User: The target is a YopX protein domain-containing protein from Aliiroseovarius.

Target sequence: MQVSLSKIINSSTFECSLGSFSAQLIGAKSYNVGDFFELDTTEVFERDLNLFQSVDEPGIIWDGERNWLTGILENILDRDTAILRIHDSQLLFEYSGSLVGFKDLPVSLMAMRLQLFPIEY

Starting minibinder sequence: SKLEKAEKNLKIKLNNFVHFLEYYDYDPDSYTYYIEDGEVYITLPKNEDASEEFEDEAKRFIKRIVLSYEYLLQ

Predicted structure:
């Protein structure tokens, strides 16, 4: 999912138009406000990702320990892969838990780990 | 066009994968890919010295690249 950084809070905490998040920078040696990145999820350990039905506003919230990505579960592409729509943005994610009960529902994806990759033109 | 969007997204994802490999001190030139009948095929040679965490993350990364390309072509 492409994001532009609107604020750099610290070395691991950022804002974009969708909200605030914590992420690991991959391959960037420097970064500035207005820079473009690919935001992605990862599931290194069991339960790094969790999915819940939600009535929260669409967007991203960093709560100090976890990222909460809220939107509509738009598509199930594979047994463990789906699309989360957050306003005009789409996140493709792989999830070890069950997706079947969440299709087309408003959900929150809890992510312990997010990654930012620089976009080079 | 859908094809142009899918190819642009594929370039971004492959570049991210290069950054991922470099971050883990893995040879960024070690993977190969090709496209056949609207599908992307990516091969990363096995490395006996790679951690289980790296192998799992790399496999999941490749899966996301492949599925994103196929999804954008639909």
């Amino acid at each position: 999912m492409q994001v532009s950084l609107s604020k750099i809070i610290n070395s691991s905490t950022f804002e974009c138009s969708l909200g605030s998040f914590s992420a690991q920078l991959i391959g960037a040696k420097s970064y500035n406000v207005g820079d473009f990145f690919e935001l992605d999820t990862t599931e290194v350990f069991e339960r790094d990702l969790n999915l819940f039905q939600s009535v929260d506003e669409p967007g991203i919230i960093w709560d100090g320990e976890r990222n909460w990505l809220t939107g509509i579960l738009e598509n199930i592409l594979d047994r463990d892969t789906a699309i989360l729509r957050i306003h005009d943005s789409q996140l493709l994610f792989e999830y070890s838990g069950s997706l079947v009960g969440f299709k087309d529902l408003p959900v929150s994806l809890m992510a312990m780990r997010l990654q930012l990759f620089p976009i080079e033109y | 066009s859908k094809l142009e969007k899918a190819e642009k997204n594929l370039k971004i994802k492959l570049n991210n994968f290069v950054h991922f490999l470099e971050y883990y001190d893995y040879d960024p030139d070690s993977y190969t890919y090709y496209i056949e009948d609207g599908e992307v095929y990516i091969t990363l040679p096995k490395n006996e010295d790679a951690s289980e965490e790296f192998e799992d993350e790399a496999k999941r990364f490749i899966k996301r690249i492949v599925l994103s390309y196929e999804y954008l072509l639909q």

Expert: All structures and binding effects discussed here are computed, not measured.

User: What does N16W/K63Q do to the binder?

Expert: This mutant is predicted to bind more weakly than the start, which remains the working design. Binder Asn16, in helix 1, originally rests against target Glu38 and Phe117, while Lys63, in helix 2, forms salt bridges with target Asp78, Asp80 and Glu94. The mutant cannot be placed reliably, and the effects of added bulk and lost charge cannot be separated.

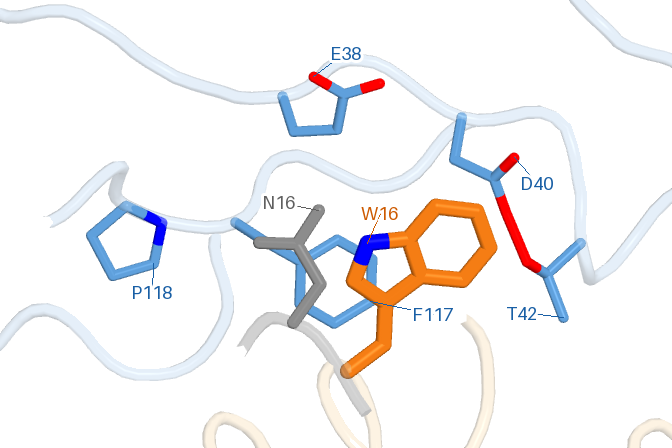
N16W is shown near target Glu38 and Phe117, with the old side chain gray, the new one orange and target residues blue. Each close-up shows one of several predicted models, with close polar atoms joined by dashes; the text follows the consensus of the predictions, so the two can differ.

User: What about L72I?

Expert: It is predicted to be neutral and is not kept. Neither side chain at this helix 2 position steadily touches the target, although binder Lys8 gains contact with target Tyr121.

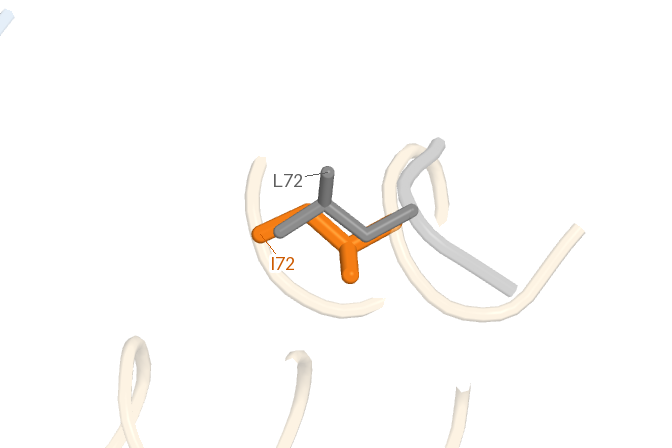
L72I is shown with no target residue close enough to draw.

User: And K59P?

Expert: The edit is predicted to impair binding and is dropped. Binder Lys59 has no stable target contact, yet the mutant lacks a dependable binding mode. Proline may disrupt helix 2 just ahead of its interface residues.

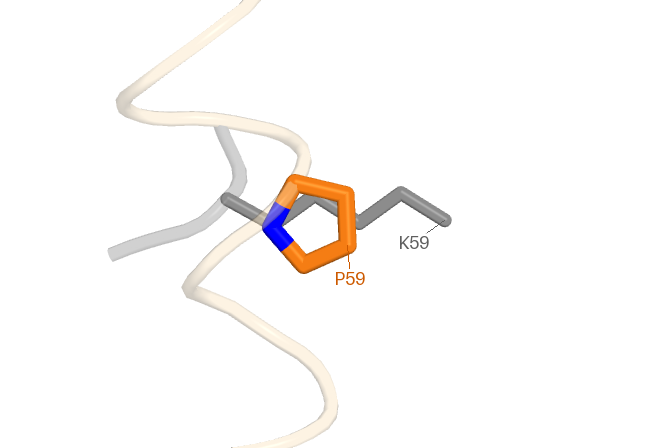
K59P is laid onto the earlier design's pose, with no target residue near enough to draw.

User: How does K13R/F61W fare?

Expert: It is expected to reduce affinity, so both edits are discarded. Binder Lys13 pairs with target Glu38, and binder Phe61 lies against target Phe117. The replacements preserve charge and aromatic character, but the mutant's placement is uncertain. Extra bulk may be responsible, though neither edit is tested alone.

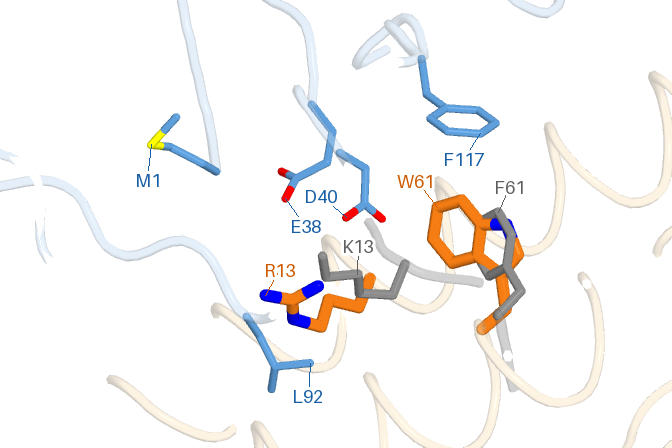
K13R/F61W is shown with target Glu38, Asp40, Leu92 and Phe117.

User: What happens with N16R?

Expert: The edit is predicted to be deleterious and is left out. Binder Asn16's contacts with target Glu38 and Phe117 give way to a poorly defined complex. Arginine could complement the nearby acids, so the result suggests limited room for a long side chain.

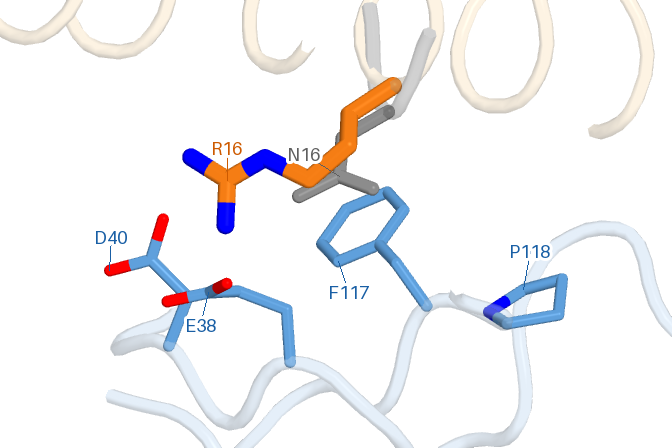
N16R appears beside target Glu38, Asp40, Phe117 and Pro118.

User: And K13R/Y23F?

Expert: This mutant is predicted to bind about as tightly, and the working design stands. Binder Arg13 preserves the salt bridge to target Glu38. In helix 1, Phe23 loses tyrosine's hydrogen bond to target Gln24 but touches both that residue and target Ile26, so the hydroxyl appears dispensable.

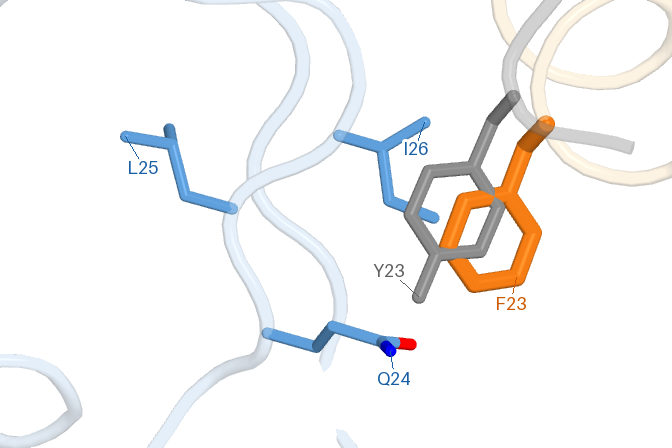
Y23F is shown with target Gln24, Leu25 and Ile26.

User: What does K63N/S68K do?

Expert: It is predicted to impair binding and is set aside. It removes the charge that binder Lys63 offers to target Asp78, Asp80 and Glu94, and puts a long cation in place of binder Ser68, which only grazes the target's hydrophobic Leu92. No reliable complex emerges, and either edit could be responsible.

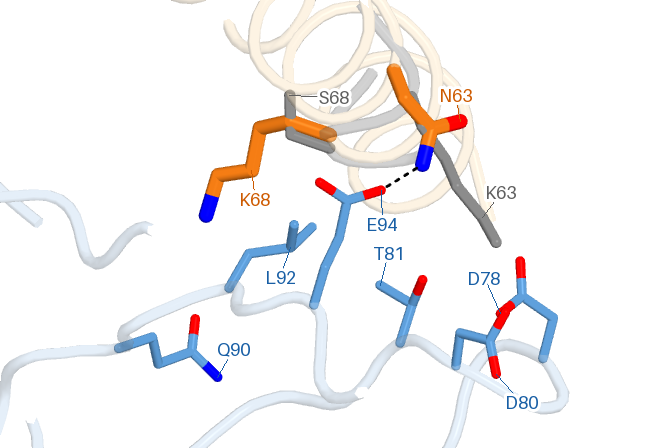
K63N/S68K is shown among target Asp78, Asp80, Leu92 and Glu94.

User: How about R64Q/L67Y?

Expert: Weaker binding is predicted, so neither edit stays. In helix 2, binder Arg64 pairs with target Asp40 and leans on Leu92, while binder Leu67 meets target Thr81. Losing the salt bridge or crowding the leucine's site might explain why the mutant has no clear placement.

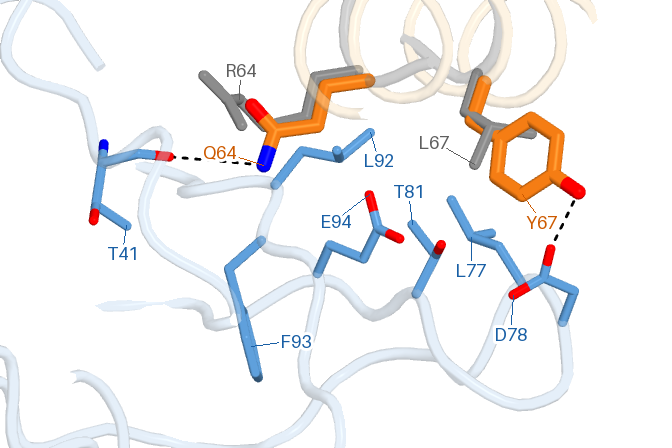
R64Q/L67Y appears with target Leu77, Thr81, Leu92 and Glu94.

User: And Y71M?

Expert: The edit is expected to reduce affinity and is dropped. Binder Tyr71, late in helix 2, hydrogen-bonds to target Asn75 and Gln90 and nestles against Leu77 and Ile83. Methionine's contacts are uncertain, but it offers neither the ring nor the hydroxyl that probably suit this partly polar, partly hydrophobic patch.

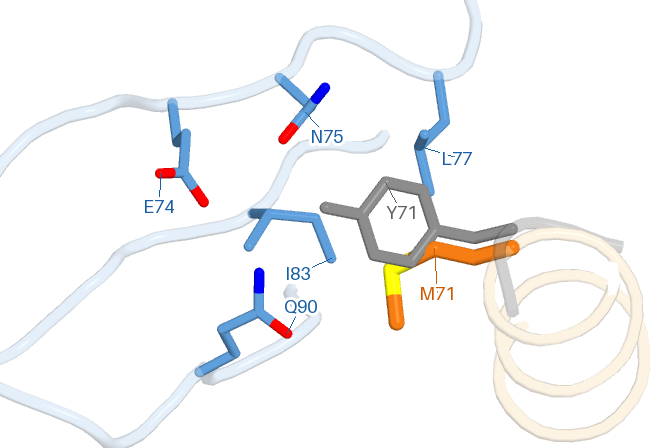
Y71M is shown with target Asn75, Leu77, Ile83 and Gln90.

User: What comes of R60H?

Expert: It is predicted to be neutral and is not adopted. Binder Arg60, in helix 2, forms a salt bridge with target Glu43 and touches Glu94. Histidine gives up that bridge but hydrogen-bonds to target Glu94, which also gains a salt bridge from binder Arg64. These changes may offset each other.

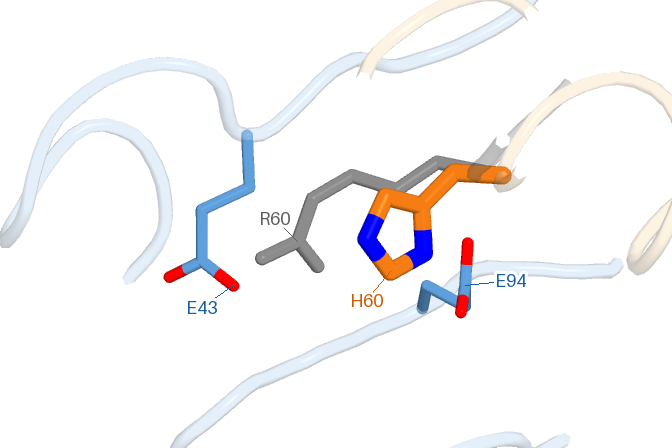
R60H is shown beside target Glu43 and Glu94.

User: What about N15R?

Expert: This mutant is predicted to bind more weakly and is discarded. Binder Asn15, in helix 1, only brushes target Pro118 and Glu120, and with arginine the complex is uncertain. Those faint contacts do not explain the loss.

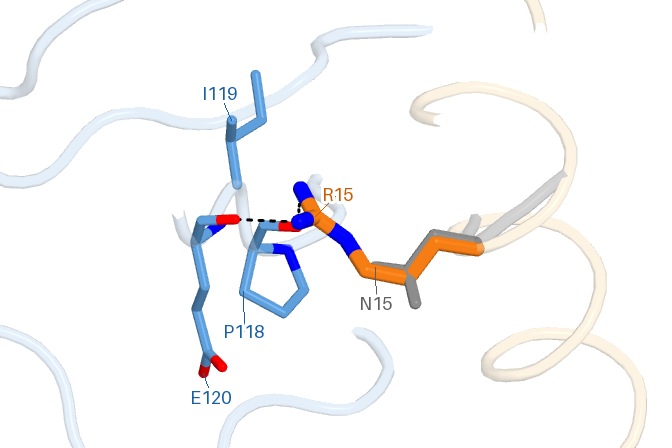
N15R appears near target Pro118, Ile119 and Glu120.

User: And K13Q/H19Y?

Expert: The pair is predicted to be deleterious, leaving the working design unchanged. Glutamine cannot reproduce binder Lys13's salt bridge with target Glu38, and tyrosine enlarges the ring where binder His19 fits against target Gly27 and Pro118. Either helix 1 edit might account for the lack of a convincing binding mode.

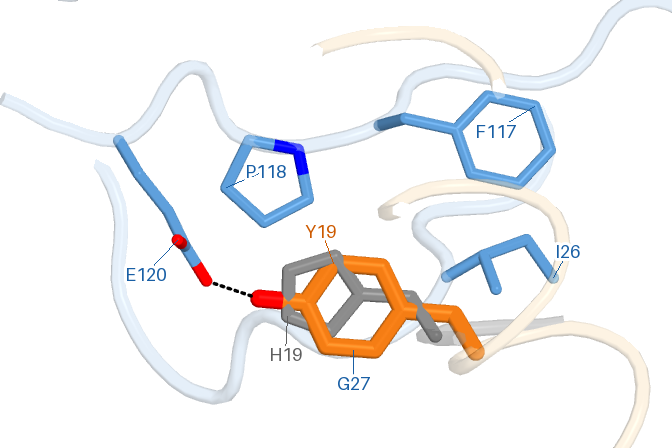
H19Y is shown with target Ile26, Gly27, Phe117 and Pro118.

User: How does K63H fare?

Expert: It is predicted to improve binding and enters the working design. Binder Lys63's salt bridges to target Asp78, Asp80 and Glu94 give way to a histidine hydrogen bond with Asp78. Binder Arg64 now rests against target Glu94 and pairs with its charge. Histidine may satisfy the aspartate while freeing the glutamate for this neighbor, so lysine's charge seems unnecessary here.

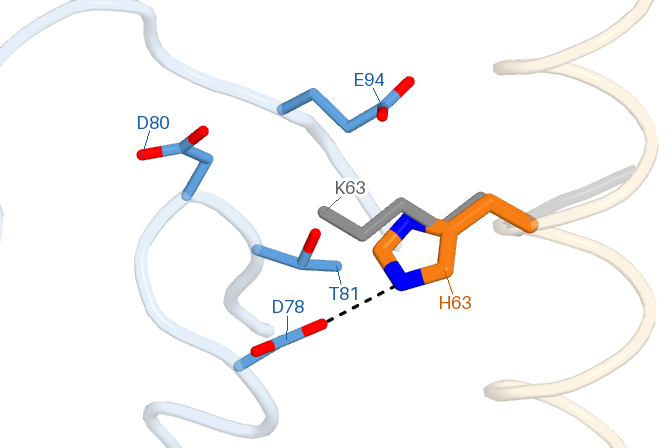
K63H is shown among target Asp78, Asp80, Thr81 and Glu94.

User: What does Y23R/H63I do?

Expert: It is predicted to bind far more weakly, and neither edit is kept. In the working design, binder Tyr23 lies against target Ile26, and binder His63 hydrogen-bonds to target Asp78. The mutant cannot be positioned with confidence. Losing the ring at 23 and presenting a nonpolar side chain to acids at 63 could both contribute.

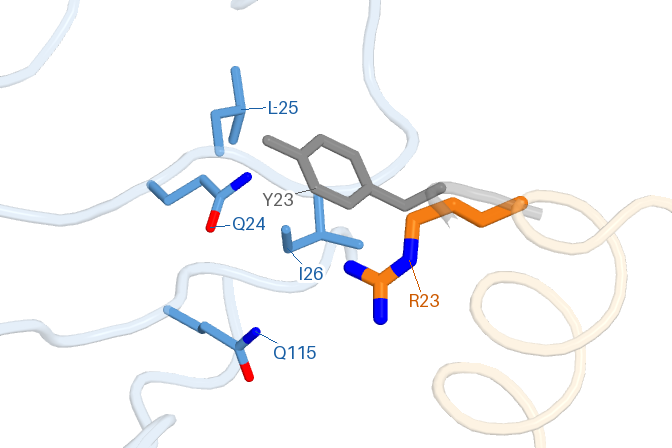
Y23R appears with target Gln24, Ile26 and Gln115.

User: And K5E/Y23H?

Expert: This mutant is expected to enhance affinity and becomes the working design. Binder His23 retains contact with target Ile26 and makes a hydrogen bond to Gln24, which tyrosine makes in the starting design but not after K63H. Neither lysine nor glutamate at binder position 5, early in helix 1, steadily touches the target. The contacts point toward His23, but the gain belongs to the pair.

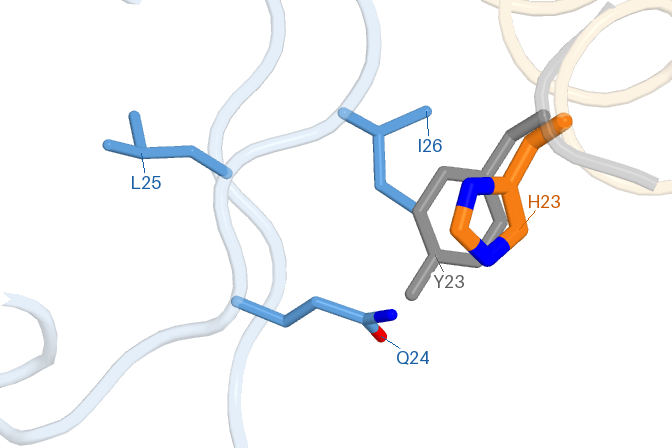
Y23H is shown beside target Gln24, Leu25 and Ile26.

User: What happens with N16S?

Expert: The edit is predicted to be beneficial and is carried forward. In the working design, binder Asn16 hydrogen-bonds to target Glu38 and touches Phe117; serine keeps only the Phe117 contact. Binder Lys13 loses its packing against target Glu38, while binder Arg60 gains a salt bridge to target Glu94. A smaller residue may let the helices settle more favorably, though the contacts alone do not establish this.

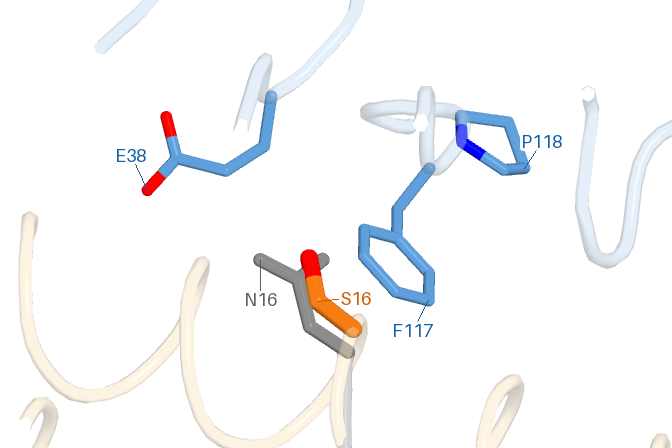
N16S is shown with target Glu38, Phe117 and Pro118.

User: Which design is best overall, and what does this target want from a binder?

Expert: The best carries K5E/N16S/Y23H/K63H. It is predicted to bind far more tightly than the start, with a confidently modelled interface.

Final sequence: SKLEEAEKNLKIKLNSFVHFLEHYDYDPDSYTYYIEDGEVYITLPKNEDASEEFEDEAKRFIHRIVLSYEYLLQ

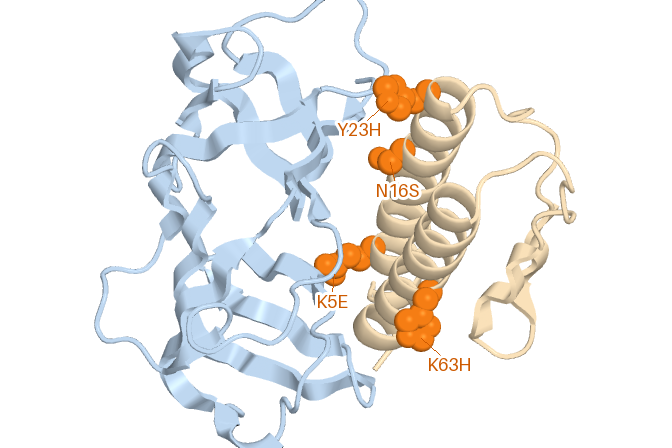
The whole final complex is shown with the target pale blue, the binder pale orange and side chains that differ from the start as orange spheres.

The predictions favor two helices that combine hydrophobic packing with polar partners for a largely acidic surface. On helix 1, binder Ile12 meets target Ile119, and a cation at binder position 13 pairs with target Glu38. A small residue suits binder position 16, which joins Phe20 and Phe61 around target Phe117. Binder His19 covers target Gly27 and Pro118, and binder position 23 suits a ring against target Ile26, with histidine also bonding to Gln24.

On helix 2, binder Arg60 and Arg64 engage target Glu43 and Asp40 respectively and share Glu94, although histidine is tolerated at 60. Binder Glu57 pairs with target Arg113, and histidine is favored at binder position 63, facing target Asp78. Binder Leu67 and Tyr71 pack around target Leu77, with the tyrosine also hydrogen-bonding to target Asn75 and Gln90.

The predictions disfavor arginine at binder positions 15 and 16, proline at 59 and methionine at 71. Larger residues at 19, 61, 67 and 68, loss of charge at 13 or 64, and Y23R or H63I also warrant caution, though that evidence comes only from paired edits.